# Changing an antibody Fv against a PqqD family protein

Target, a PqqD family protein from Bacteroidota: MKLNPKYKLQDVAGEKMVVVHNAEGMDLSKVIVLNSTAEVLWKALEDKEFTPETVAGLLVEKYELKKEKALCDAKSWIKSLYKAGLIEM

Starting Fv (heavy-chain residues prefixed H:, light-chain residues L:, each chain numbered sequentially): VH: EVQLVESGGGLVQPGGSLRLSCAASGFTVSSGAMTWVRQAPGKGLEWVSVIYKSGNIKYADSVKGRFTISRHNSKNTLFLQMNSLRAEDTAVYYCARYDVRYGQAVWGQGTTVTVSS VL: DIQMTQSPSSLSASVGDRVTITCRASQSISSAVNWYQQKPGKAPKLLIFATELLDTGAPSRFSGSGSGTDFTLTISSLQPEDFATYYCQQLGSSYGFTFGQGTKLEIK

This is the structural model for those sequences.
């Protein structure tokens, strides 16, 4: 799977966000604000194919999580991005 | 129902001081970036100062050392203290808020500052 | 500081024309860019935020695009009420909220 390449991080007054645009123009529910962890993951995975294990590896490396918890968090994060339309399978 | 109301503009002599206020309603002044923007008569928009959500502050070079931005959470108000005023500071001063989640830039109606002998 | 340079500084166009206004950053930026319309004696009105998103109060004939150094505002079919001055603004975390110098649009 990969992050949808048409969406880019934007800096809005010091906060990082991704805009998901639909055919009806602006939809405020489509603005995704990234916390610091999500920003790190997005930058590391941009333009790359990845698996839940790829994301878990980044979490272990950056935050010293147990492998089982990191995989759980990775799957949850991927599910959230998939529902928001930010992932291509 | 987000609103911003500027006040404190007026006529002041060169070298004088003035404090502008921006009363906010419908949101907390610390919840997003707050800024001052000015427009001299017949001129374009000029950014003056910003206080980010984090509390970090930036100033335009033209006002550094003379102007101080601050926010006062208990009053829900943004301030601009203007010292050592010059004729070129003559402008309408707007406060504005930027909310990343809604993408809104909400502006007040402005307050006029005239620096003249 | 980031400078934002608008082009053209002024233009005249006819009702129904497609109009494009550009804004160039002095270096590549990841900042969002907003576009504003201002009529004489009024506060600026937001048209486009986050580079490409239409404000709910703005007509659908307005659109925005761009990244890096080059950003555009497009009016697909110019209307008489579009006579105004237009400003771009970058909204970065490092260099304040700098504006372009403005583009005055006259309708003929």
């Amino acid at each position: 799977m990969k992050l949808n390449p048409k969406y880019k991080l934007q800096d809005v007054a010091g906060e990082k966000m991704v805009v998901v645009h639909n055919a009806e123009g602006m939809d405020l529910s489509k603005v995704i604000v990234l916390n610091s962890t999500a920003e790190v993951l997005w930058k590391a995975l941009e333009d790359k194919e990845f698996t839940p294990e790829t994301v878990a590896g980044l979490l272990v490396e950056k935050y010293e999580l147990k492998k089982e918890k990191a995989l759980c968090d990775a799957k949850s994060w991927i599910k959230s991005l998939y529902k928001a339309g930010l992932i291509e399978m | 129902e987000v609103q911003l109301v500027e006040s404190g503009g007026g006529l002041v002599q060169p070298g004088g001081s003035l404090r502008l206020s921006c009363a906010a309603s419908g949101f907390t002044v610390s919840s997003g970036a707050m800024t001052w923007v000015r427009q001299a008569p017949g001129k374009g928009l000029e950014w003056v100062s910003v206080i980010y959500k984090s509390g970090n502050i930036k100033y335009a070079d033209s006002v550094k050392g003379r102007f101080t931005i601050s926010r006062h959470n208990s009053k829900n108000t943004l301030f601009l203290q203007m010292n050592s005023l010059r004729a070129e500071d003559t402008a309408v001063y707007y406060c504005a808020r930027y909310d990343v989640r809604y993408g809104q830039a909400v502006w007040g109606q402005g307050t006029t500052v005239t620096v003249s002998s | 500081d980031i400078q934002m340079t608008q082009s053209p500084s002024s233009l005249s166009a006819s009702v129904g024309d497609r109009v494009t206004i550009t804004c160039r950053a002095s270096q590549s930026i990841s900042s969002a860019v907003n576009w504003y319309q201002q009529k004489p004696g009024k506060a600026p009105k937001l048209l486009i935020f986050a580079t490409e998103l239409l404000d709910t109060g703005a007509p659908s004939r307005f659109s925005g695009s761009g990244s890096g150094t080059d950003f555009t505002l497009t009016i697909s079919s110019l209307q008489p009420e579009d006579f105004a001055t237009y400003y771009c603004q970058q909204l970065g975390s490092s260099y304040g909220f700098t504006f372009g110098q403005g583009t005055k649009l006259e309708i003929k």

However plausible they look, all structures and binding effects here were computed, not measured.

1. L:T51→F was likely a poorer binder than the working design, at this point the starting Fv. In CDR-L2, threonine had formed a hydrogen bond with target Q10. Phenylalanine has no hydroxyl and may have been too bulky, but the mutant could not be placed reliably on the target, leaving the cause uncertain.

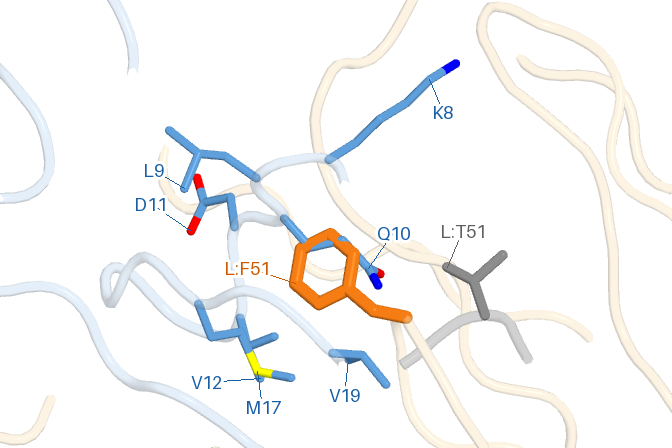
L:T51→F overlaid on the earlier pose near target Q10, D11 and M17, with the old side chain gray, the new one orange and target residues blue. These views use one predicted model apiece and draw its polar contacts as dashes; the text goes by what most predictions agree on, which may be fewer bonds.

2. In the H:Y102→F mutant, predicted binding was about as strong as in the working design. Neither ring made lasting contact with the target from this CDR-H3 position, which probably explained why the hydroxyl was dispensable. Tyrosine stayed.

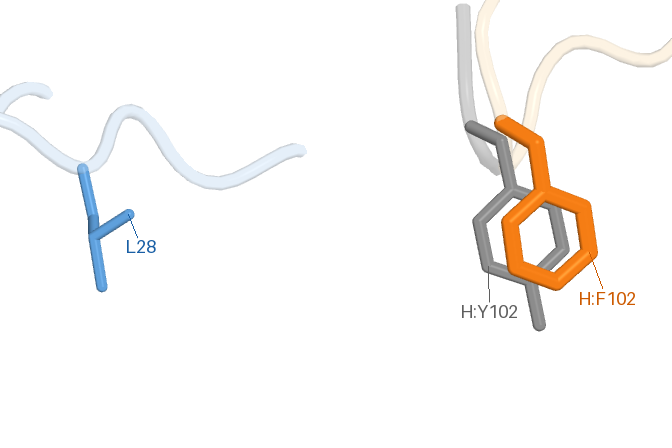
H:Y102→F, shown with target L28.

3. L:L53→Y was predicted to preserve affinity. Leucine in CDR-L2 had rested against target V19, whereas tyrosine found no stable partner, and the L:T51 hydrogen bond to target Q10 disappeared. In possible compensation, H:K53 formed a salt bridge with target E15, L:S31 met target D11, and L:F49 met target V12. The change was not kept.

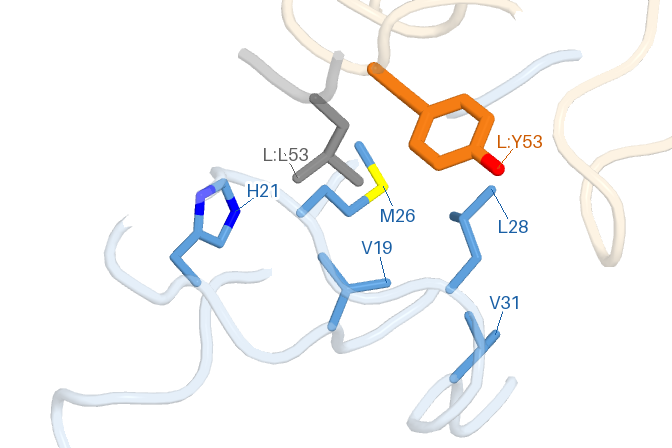
L:L53→Y beside target V19, H21 and V31.

4. For L:G92→F, modelled binding was stronger than that of the working design. Glycine in CDR-L3 had only grazed target D11 and A13, while phenylalanine lay against D11, plausibly adding buried surface. The hydrogen bonds also shifted: L:S30 and L:A32 lost their backbone pairing with target D11, and L:S93 gained it. At target Q10, a bond from the L:S31 backbone replaced that from L:T51. H:K53 also formed its salt bridge with target E15, so the benefit may have extended beyond the ring itself. This mutant became the working design.

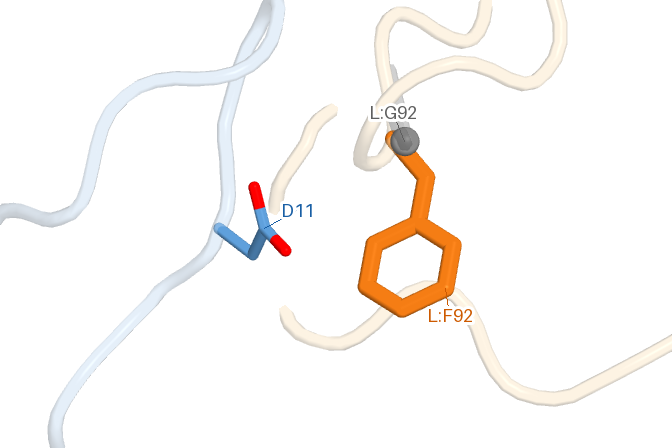
L:G92→F next to target D11.

5. H:V100→E + L:F49→L + L:L53→N likely gave a poorer binder. In CDR-H3, valine had contacted target V12 and E15, whereas glutamate lay against target M17 and V33. Framework position L:49 lost its faint touch on target V31, while L:N53 kept the contact with target V19 and added a hydrogen bond to target H21. H:Y98 reached target V12 and A13, but the H:K53 salt bridge, the L:S31 bond and the H:R101 contact with target V33 were lost. An acid among nonpolar residues and near target E15 may have been costly, though no change was tested alone. All were dropped.

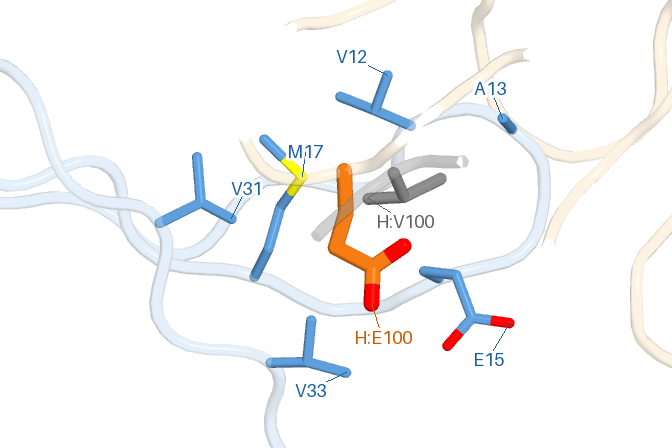
H:V100→E among target V12, E15, M17 and V33.

6. In the L:F97→K mutant, predicted binding was far weaker. The CDR-L3 phenylalanine had covered target A13, and with lysine no dependable arrangement of the complex emerged. Burying a charge beside alanine's methyl group would probably be unfavorable.

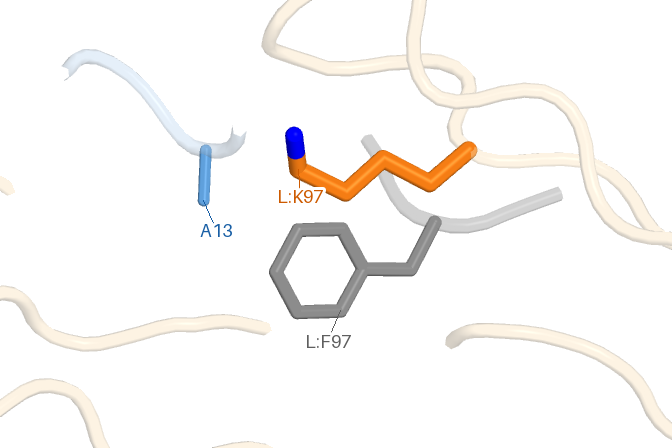
L:F97→K superimposed on the earlier pose, with target A13.

7. L:S31→T was expected to leave affinity about unchanged. This CDR-L1 residue had hydrogen-bonded to target Q10 through its backbone, and threonine bonded to the same partner, while L:S93 settled more closely against target D11. The two small hydroxyl residues seemed interchangeable, and serine stayed.

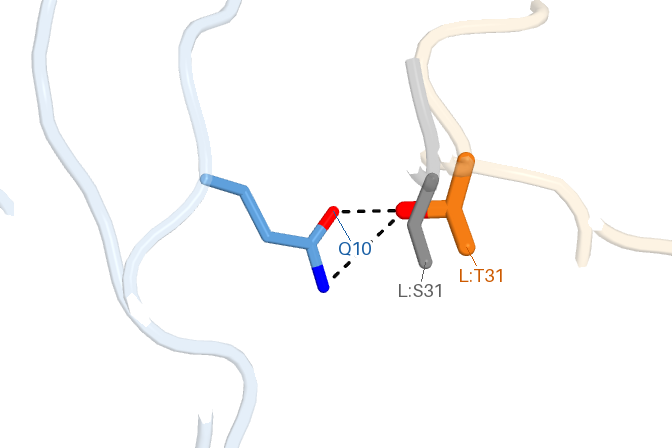
L:S31→T next to target Q10.

8. For L:S31→P + L:L53→S + L:S93→N, computed binding was far weaker than that of the working design, with no trustworthy placement on the target. Previously, L:S31 had bonded to target Q10, L:L53 had touched target V19, and L:S93 had paired its backbone with target D11 and G14 while also bonding to D11 through its side chain. Proline lacks a backbone NH, serine offers less nonpolar surface than leucine, and asparagine changes hydrogen-bond geometry. Any of these could have contributed, and none was kept.

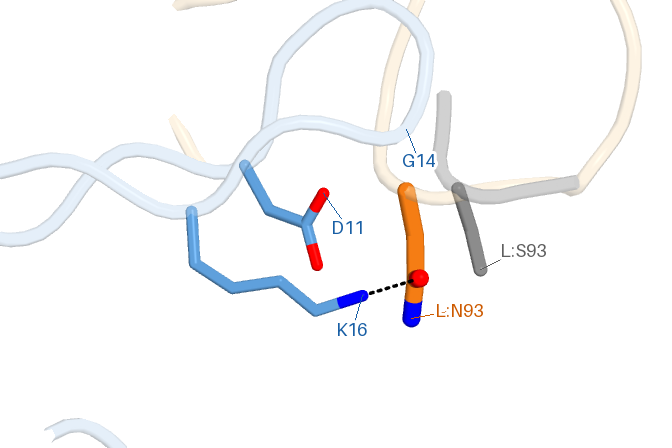
L:S93→N near target D11, G14 and K16.

9. L:A50→N likely made a better binder. In the working design, this CDR-L2 alanine only brushed target M17 and V19. Asparagine formed a hydrogen bond with target Q10, while the L:S31 bond to that residue was lost. H:Y52 also gained contact with target G14, and L:S93 with target D11. A short amide, able to donate and accept hydrogen bonds, plausibly suited the glutamine. The change was carried forward.

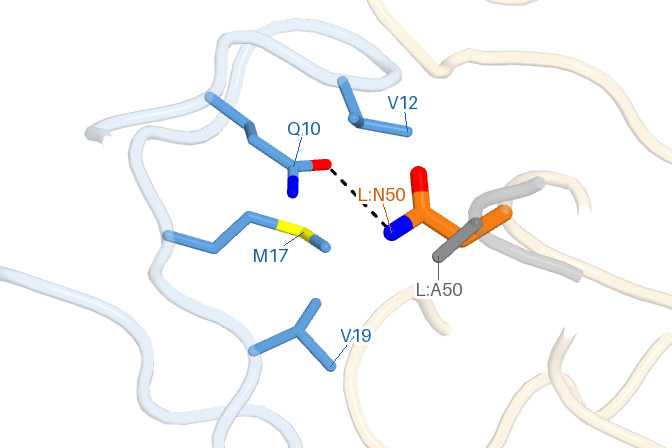
L:A50→N with target Q10, M17 and V19.

10. In the L:N50→R mutant, modelled binding was weaker. Arginine lay along target M17 instead of bonding to target Q10, and L:L53 lost its contact with target V19, although L:F92 sat more closely against target D11. The long, charged side chain apparently fitted less well than the compact amide, so asparagine stayed.

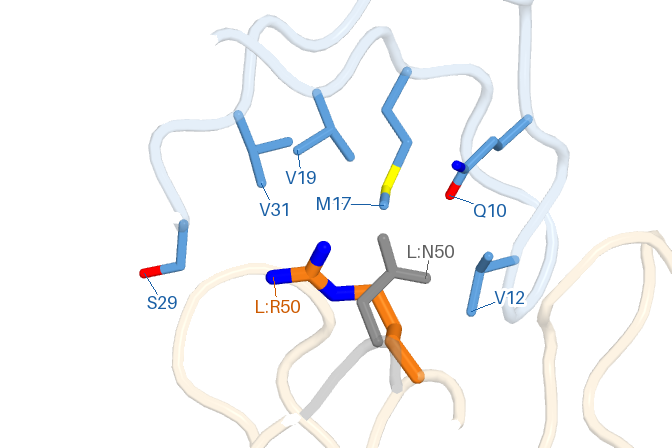
L:N50→R among target Q10, M17 and V19.

11. H:K53→H was predicted to reduce affinity. The CDR-H2 lysine had formed a salt bridge with target E15, and histidine made only a hydrogen bond to it. Because histidine is mostly uncharged at neutral pH, the lost electrostatic attraction was a likely cause. Lysine was retained.

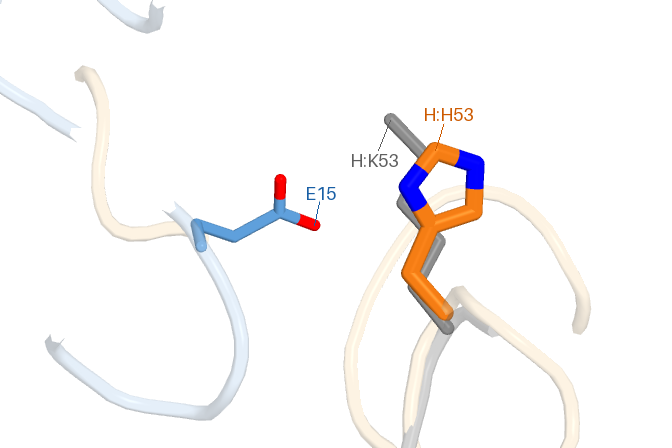
H:K53→H beside target E15.

12. For H:Y52→G, expected binding was far weaker than that of the working design. The CDR-H2 tyrosine had lain against target A13 and G14, small residues that let a ring approach the backbone closely. The glycine mutant had no reliable bound position, perhaps because it removed that cover and loosened the loop.

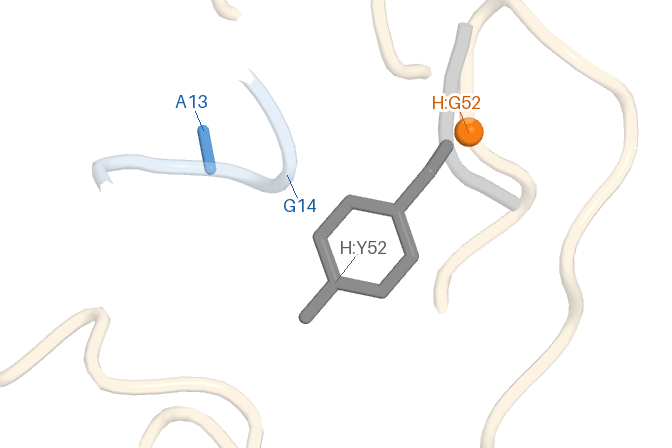
H:Y52→G overlaid on the earlier pose, with target A13 and G14.

13. L:F97→M was likely on par with the working design. Methionine contacted target A13 just as phenylalanine had. Together with the lysine mutant, this suggested that the position needed nonpolar bulk but not necessarily a ring. Phenylalanine stayed.

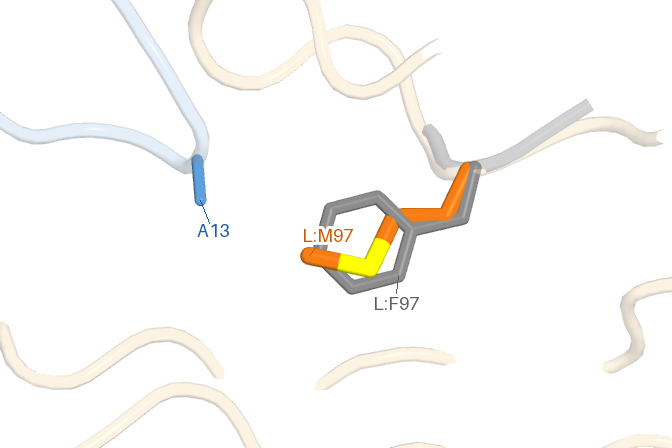
L:F97→M next to target A13.

14. In the L:S30→Q + L:F49→W + L:E52→Q mutant, predicted binding was stronger. In CDR-L1, serine had only skimmed target Q10, while the longer glutamine hydrogen-bonded to the backbone of target D11. Tryptophan rested against target V31, which the smaller phenylalanine had hardly reached. In CDR-L2, glutamate had pressed against target H21 and bonded to it, but glutamine kept only a faint touch. L:F92 gained contact with target D11, and L:L53 lost target V19. The gains seemingly outweighed the losses, though no single change could be credited. All three were carried forward.

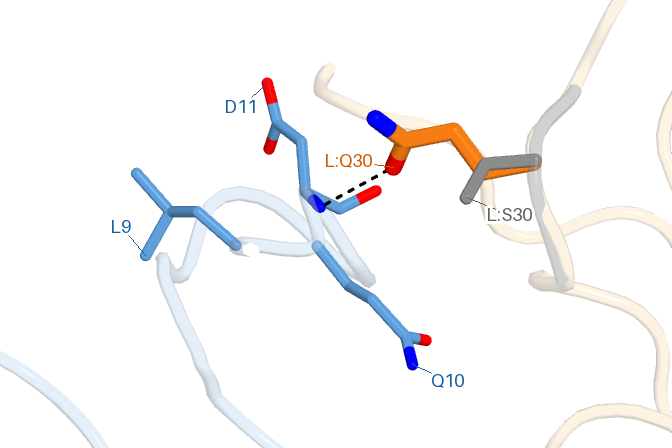
L:S30→Q near target L9, Q10 and D11.

15. L:L91→I was predicted to preserve affinity. Both CDR-L3 residues paired their backbone with that of target A13, an interaction that can survive a similar side chain. Isoleucine added contact with target V12, while H:Y52 lost target G14, possibly an even trade. Leucine stayed.

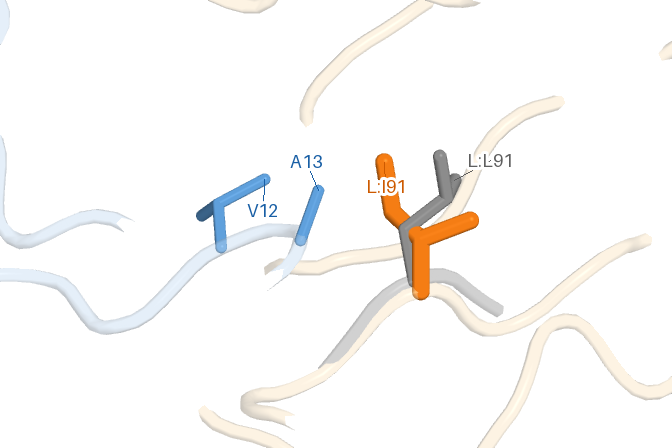
L:L91→I beside target V12 and A13.

The best design overall was mutant 14, carrying L:S30→Q + L:F49→W + L:A50→N + L:E52→Q + L:G92→F. It was predicted to bind far better than the starting Fv, with moderate confidence in the modelled interface.

Final sequence: VH: EVQLVESGGGLVQPGGSLRLSCAASGFTVSSGAMTWVRQAPGKGLEWVSVIYKSGNIKYADSVKGRFTISRHNSKNTLFLQMNSLRAEDTAVYYCARYDVRYGQAVWGQGTTVTVSS VL: DIQMTQSPSSLSASVGDRVTITCRASQSIQSAVNWYQQKPGKAPKLLIWNTQLLDTGAPSRFSGSGSGTDFTLTISSLQPEDFATYYCQQLFSSYGFTFGQGTKLEIK

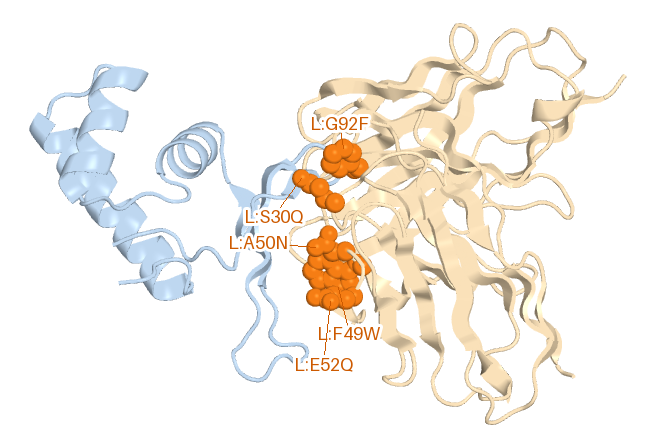
The whole final complex, with the target pale blue, the binder pale orange and side chains that differ from the start as orange spheres.

The predictions favored a binder that gripped the target from Q10 to E15. On the polar side, they favored a short amide at L:50 for target Q10, a positive charge at H:53 for target E15, and backbone pairing from L:91 and L:S93 to target D11, A13 and G14. Around these, they favored a ring at L:92 against target D11, tyrosine at H:52 over target A13 and G14, and phenylalanine or methionine at L:97 against target A13. H:V100 covered target V12, E15 and M17, and H:R101 touched target V33. L:Q30 at the target D11 backbone and L:W49 at target V31 were supported only as part of a combination.

The predictions argued against lysine at L:97, glycine at H:52, histidine at H:53, arginine at L:50 and phenylalanine at L:51. The combinations containing H:E100 or L:P31 were also disfavored, although the residues responsible remained unknown.